The binder covers a stretch of β-sheet and nearby loops on the bacterial small ribosomal subunit protein bS6, a surface where hydrophobic side chains lie among charged ones. All structures and binding outcomes here are computed, and none has been measured.

Target: MPQCLLYSKTQRGHHVEDRVAATRSYEVLYIVRPDLDKAQIEQTITKFQKAVNESGGQFVKLDEWGTRLLAYQIKKFDKGYYVLMEFTATPDQLREIDERFKLDENILRYQIVRQDA

Starting binder: SEEERRYLESRGMQKFALMILERIIERARRRGNERKLRRAEELKRELEELMRRGEPMSEEALDEMLERAQQ

Structure prediction before any mutation:
Amino acid sequence: MPQCLLYSKTQRGHHVEDRVAATRSYEVLYIVRPDLDKAQIEQTITKFQKAVNESGGQFVKLDEWGTRLLAYQIKKFDKGYYVLMEFTATPDQLREIDERFKLDENILRYQIVRQDA
Amino acid sequence: SEEERRYLESRGMQKFALMILERIIERARRRGNERKLRRAEELKRELEELMRRGEPMSEEALDEMLERAQQ
């Protein structure tokens, strides 16, 4: 069946859509309430690392920027603990991760940004 | 006052959005993506001008700006 490779390449056009739904690279910058102690901040960070993995994504990198003054108040706080997390996910997995950030009372603000084109 | 509170919260959201735009710009520059770089730099200038004029933005308007910067 040496000609099956030619026919397989012709049929590969039907699989292009599967590759479009593939994993993409993201980062999220989020601000944690500053009135949490260090252990509670670490628990929050660990929670979102686990949330990525539980959603089927892959945690990649963590970069804690630490406590910073806010230029203007966010939800009555004048400072916050900044965390940058890099991860990979599909669109459906991202939707679940985004929902978890949106619902967490300890997160003052967050923004997910796609890293790859 | 409530109006003053909303104004201050808008400024906080604008500052956060500016930080995000800076990251988009740095990544576009590093990757050599000229079109995205030019787009994000234009949006950054627009945001900075609105902030200098003291013009607040809704959360929705800021979200749309950040989405445009990523396209």

This 71-residue minibinder docks mainly through helix 1, with help from helix 3 and its tail. It serves as the first working design, and mutations carry forward only when a round ranks higher.

## Round 1: G12A, K36A, E42R

With G12A, K36A and E42R, predicted binding is essentially unchanged. Binder position 12 grazes target Tyr72 either way. In helix 2, position 36 loses only a marginal contact and position 42 has no steady partner. The working design stays.

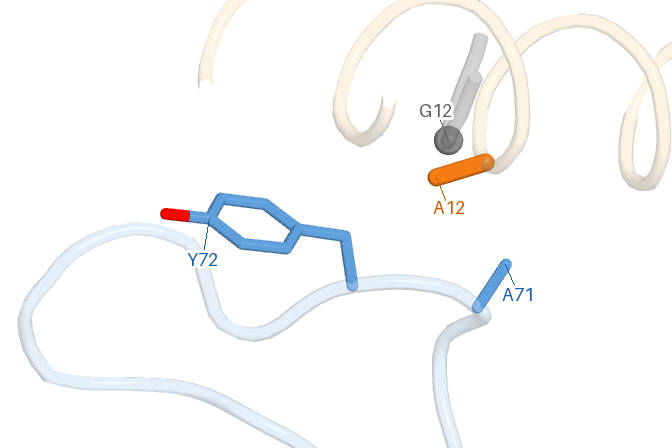
G12A beside target Ala71 and Tyr72, with the old residue gray, the new orange and the target blue. Only one of the repeated predictions is pictured each time, with dashes for its possible hydrogen bonds; the discussion ignores those that don't recur across predictions.

## Round 2: F16S, R23Y, R31I

F16S, R23Y and R31I are predicted to weaken binding greatly. Binder Phe16 normally rests against target Leu29, Ile31, Arg109, Tyr110 and Gln111, while binder Arg23 pairs with target Glu27. Losing both ring and charge is a plausible cause, but the variant cannot be placed reliably.

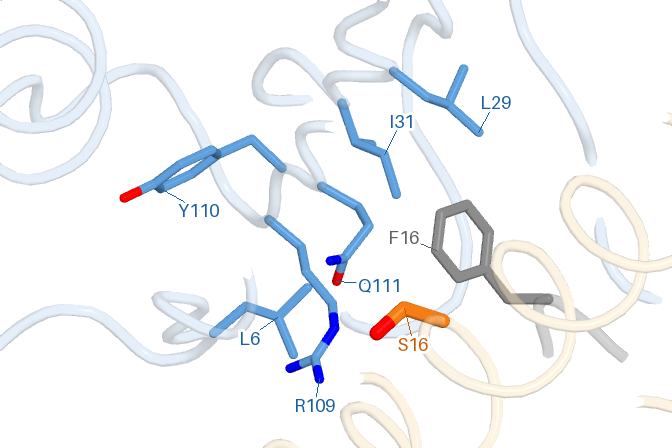
F16S with target Leu29, Ile31 and Arg109 to Gln111.

## Round 3: R11L, R23Y, R31S

The R11L, R23Y, R31S variant ranks far lower. Binder Tyr23 still meets target Trp65 and Leu84, but a hydrogen bond replaces the salt bridge to Glu27. Binder position 11 leaves target Tyr72, and the pose shifts. New polar contacts, including binder Ser31 to target Asp116, apparently cannot compensate.

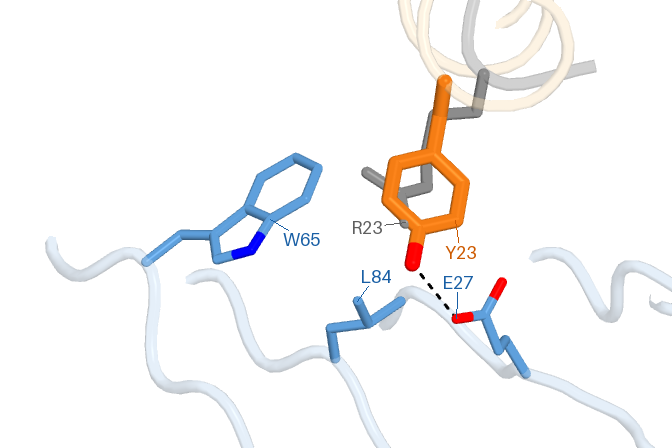
R23Y with target Glu27, Trp65 and Leu84.

## Round 4: R5E, L8F, M13P

After R5E, L8F and M13P, predicted binding is reduced. Binder position 8 moves from target Tyr72 to Ile74, Phe77 and Asp78, and binder Arg11 loses its hydrogen bond to Tyr72. The new proline still touches target Arg109, though it may strain helix 1.

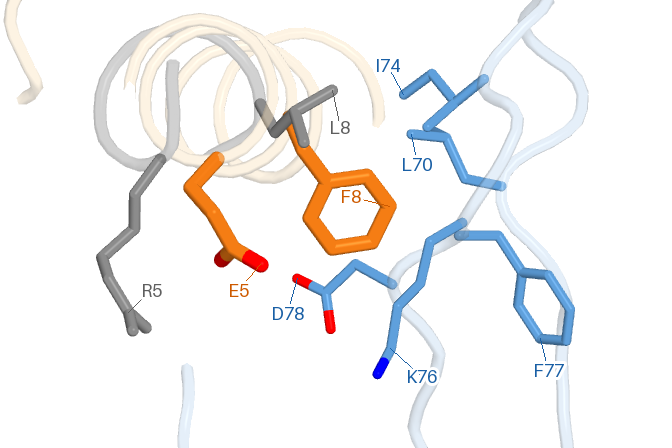
L8F and R5E near target Ile74, Phe77 and Asp78, with the old binder overlaid on the new pose.

## Round 5: E9N, F16Y

E9N with F16Y is expected to give a much weaker binder. Position 9 has no steady contact before or after. Binder Tyr16 keeps the ring's packing and hydrogen bonds to the backbone of target Leu29 and Gln111, yet contacts with target Tyr72, Trp65 and Arg114 are lost elsewhere. Accommodating the hydroxyl may disturb the wider fit.

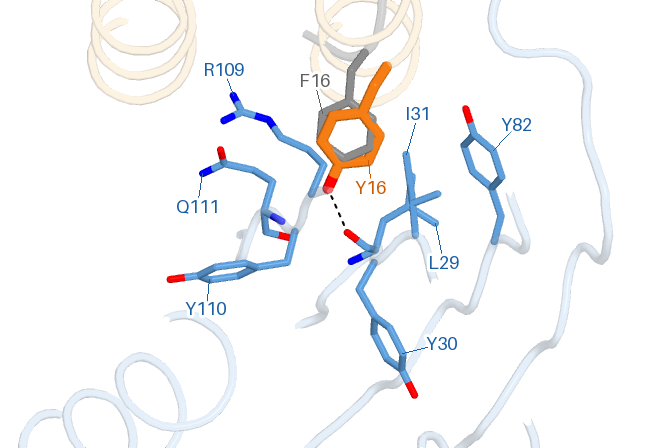
F16Y with target Leu29, Ile31 and Gln111.

## Round 6: R11V, F16Y

Pairing R11V with F16Y ranks lower. Binder Val11 cannot make arginine's hydrogen bond to target Tyr72. Binder Tyr16 again bonds to the target backbone, and binder Met19 again loses target Trp65, suggesting that the added hydrogen bonds come at a price.

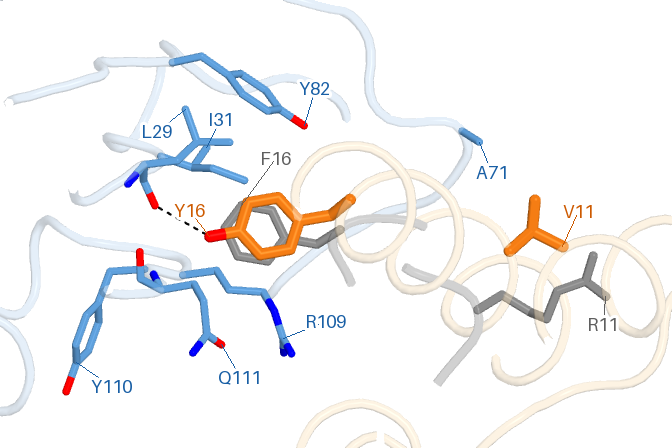
F16Y and R11V with target Leu29, Ala71 and Gln111.

## Round 7: F16L, R31K, K36Y

F16L, R31K and K36Y sharply reduce predicted binding. No dependable pose emerges. Binder positions 31 and 36 only brushed the target's end, so suspicion falls on Leu16, which is hydrophobic but lacks phenylalanine's broad, flat face.

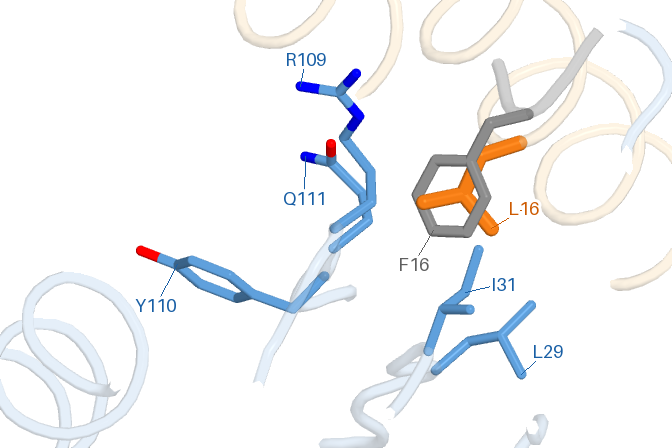
F16L with target Leu29, Ile31 and Tyr110.

## Round 8: L8R, R27E, R31Q

Together, L8R, R27E and R31Q rank far lower. The docking is uncertain, leaving only the old contacts to go on. Binder Arg27 formed a salt bridge with target Glu27, which a glutamate would probably repel, and binder Leu8 offered target Tyr72 a nonpolar partner.

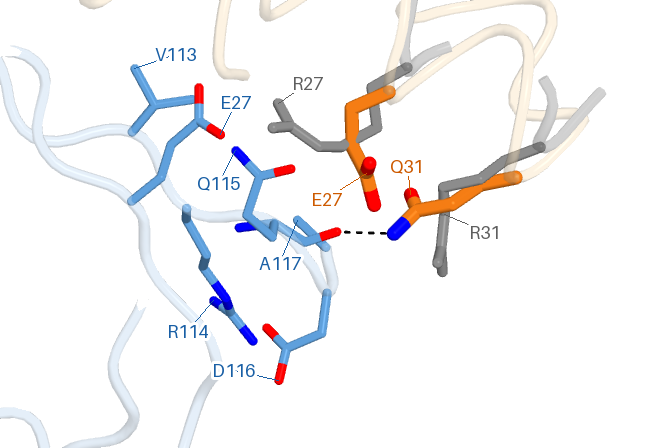
R31Q and R27E with target Glu27, Gln115 and Asp116.

## Round 9: F16L, R27S

F16L plus R27S is predicted to weaken binding severely. The binder gives up its central ring and a salt bridge to target Glu27. Either could matter, and the modelled complex is too uncertain to show new contacts.

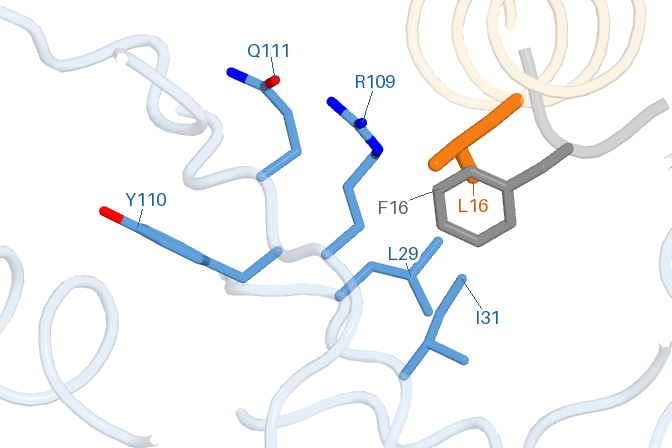
F16L with target Leu29, Ile31 and Gln111.

## Round 10: L8M, I24N

L8M and I24N yield what is expected to be a weaker binder. Binder Met8 keeps target Tyr72, but polar Asn24 hardly reaches target Val113, where isoleucine packed. Binder Met19 also loses target Trp65, so poorer hydrophobic packing is a reasonable explanation.

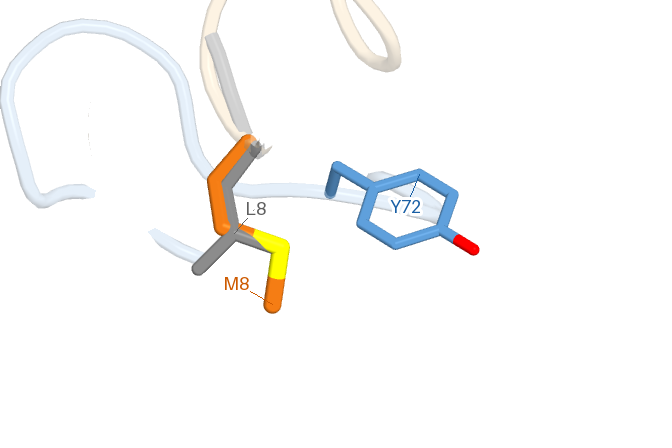
L8M beside target Tyr72, with the old binder overlaid on the new pose.

## Round 11: R11M, M13R, E64R

With R11M, M13R and E64R, predicted binding is improved, and all three enter the working design. The contacts explain little. Binder Met11 loses target Tyr72, binder Arg13 sits near the like-charged target Arg109, and binder Arg64 has no steady partner. The visible gain is binder Phe16 reaching target Tyr82.

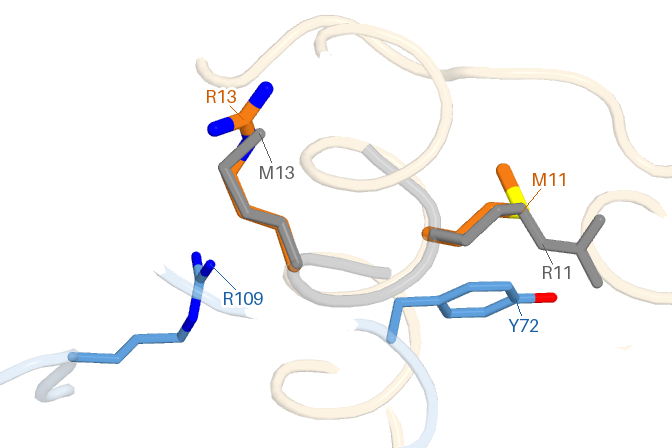
M13R and R11M with target Tyr72 and Arg109.

## Round 12: K15Q, L66Y

K15Q and L66Y rank higher, and both are kept. Binder position 15 trades packing against target Ala71 for a light touch on Tyr72. In helix 3, Tyr66 lies against target Gln111 as leucine did, perhaps covering it better. Binder Glu59 also regains a salt bridge to target Arg109. Neither mutation can be credited alone.

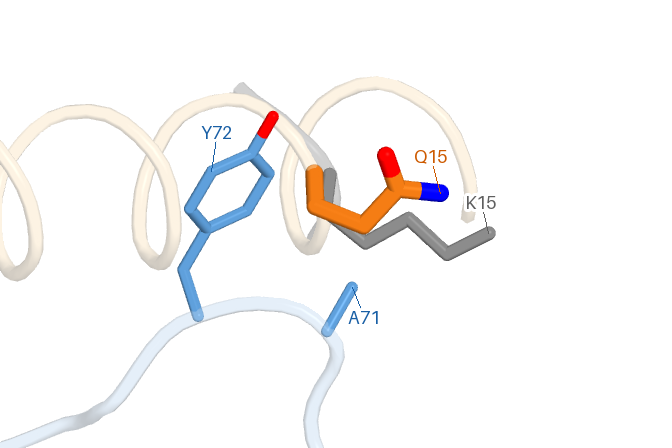
K15Q with target Ala71 and Tyr72.

## Round 13: R6E, G12P

R6E and G12P greatly reduce predicted binding. Neither binder position had much target contact to lose. Proline may distort helix 1 where alanine was tolerated, although the charge reversal at position 6 could contribute.

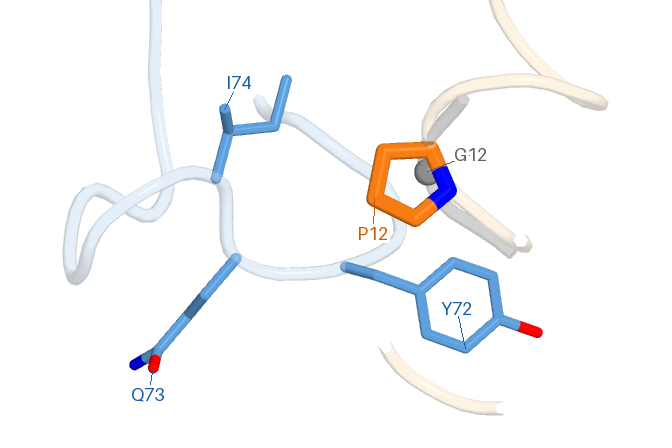
G12P near target Tyr72, Gln73 and Ile74.

## Round 14: M19E, I20V, E26G

M19E, I20V and E26G are predicted to strengthen binding, and they join the working design. Binder Glu19 gives up target Trp65 but hydrogen bonds to Tyr82. The smaller binder Val20 keeps target Gln111 and loses Leu29, while Gly26 has no steady contact. Target Arg109 loses binder Glu59 and bonds to the backbone of binder Gly12. The new hydrogen bonds may outweigh the lost contacts.

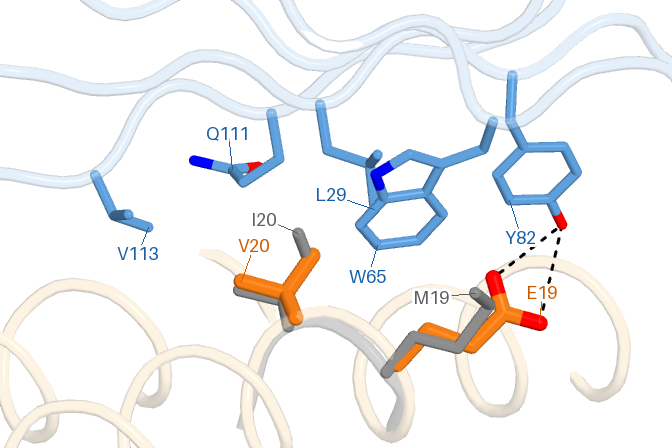
I20V and M19E with target Leu29, Trp65, Tyr82 and Gln111.

## Round 15: F16W, M51L, Y66Q

The F16W, M51L, Y66Q variant ranks far lower. Binder Trp16 touches the same residues as phenylalanine, but its bulk may displace helix 1, where Leu8 and Gly12 lose their target contacts. Binder Gln66 only skims target Gln111, another possible cost, and position 51 stays marginal.

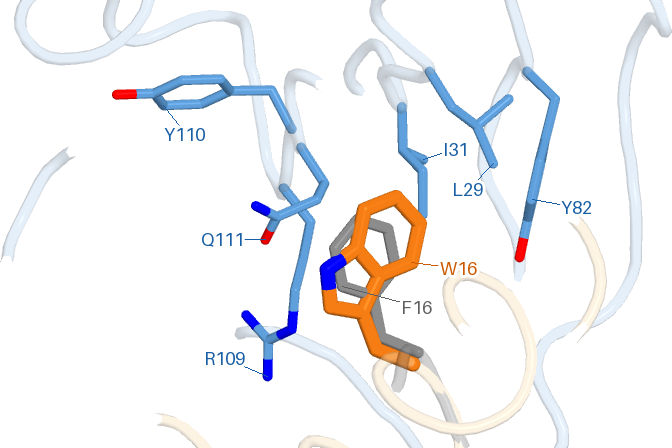
F16W with target Leu29, Ile31 and Arg109, with the old binder overlaid on the new pose.

## Round 16: E9D, E19R

E9D and E19R reduce predicted binding. Binder Asp9 preserves the salt bridge that Glu9 now makes with target Arg109. Binder Arg19 looks the likelier problem, since it loses the hydrogen bond to target Tyr82 and brings positive charge near target Arg68.

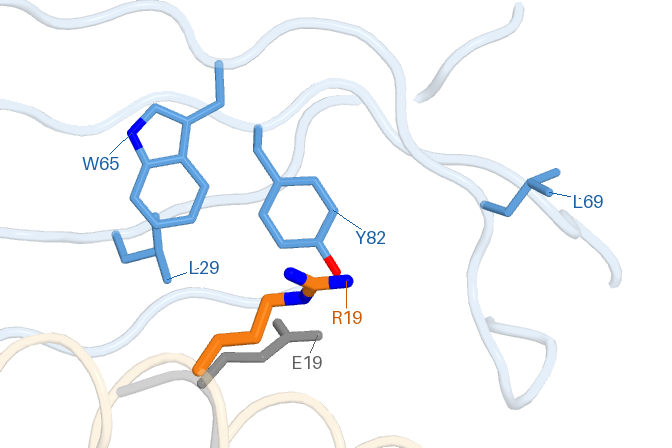
E19R with target Leu29, Trp65 and Tyr82.

## Round 17: R27S, Y66E

With R27S and Y66E, the design is expected to be a much weaker binder. Binder Ser27 hydrogen bonds to the backbone of target Gln115 but forfeits the salt bridge to target Glu27. Binder Glu66 scarcely meets target Gln111. Both losses may contribute.

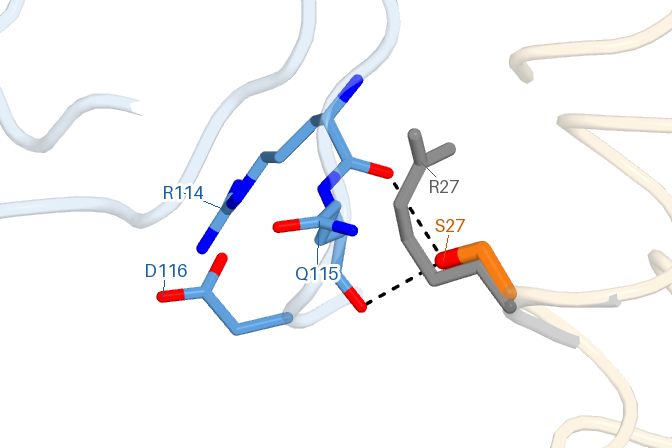
R27S near target Arg114, Gln115 and Asp116, with the old binder overlaid on the new pose.

## The final design

The best design comes from round 14 and ranks far above the start. It carries R11M, M13R, K15Q, M19E, I20V, E26G, E64R and L66Y.

Final binder: SEEERRYLESMGRQQFALEVLERIIGRARRRGNERKLRRAEELKRELEELMRRGEPMSEEALDRMYERAQQ

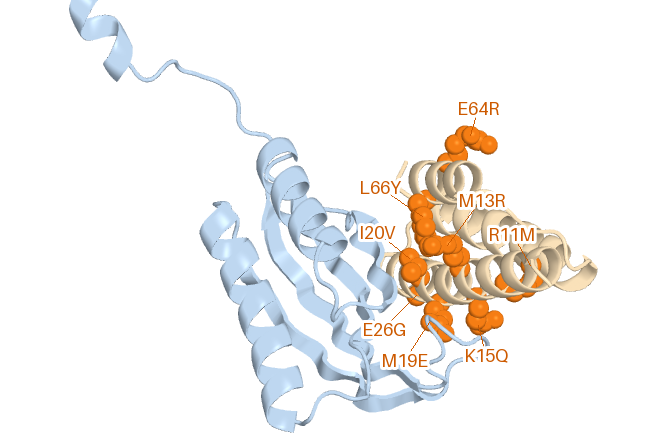
The final complex, with the target pale blue, the binder pale orange and the mutated side chains as orange spheres.

## What this target wants

The predictions favor phenylalanine at binder position 16, on the patch around target Leu29 and Ile31, and arginines at 23 and 27, paired with target Glu27. Every variant replacing one of these ranks lower, although each also carries other mutations.

Around that core, the favored design has Glu19 bonding to target Tyr82, Val20 and Tyr66 covering target Gln111, and nonpolar Leu8 and Met11 against target Tyr72. Binder Glu9 and the Gly12 backbone hold target Arg109, while binder Gln70 bonds to the backbone of target Arg114.

The predictions argue against shrinking, enlarging or hydroxylating the side chain at 16, removing the positive charge at 23 or 27, and adding one at 19. They also suggest avoiding proline in helix 1, asparagine at 24, and glutamine or glutamate at 66.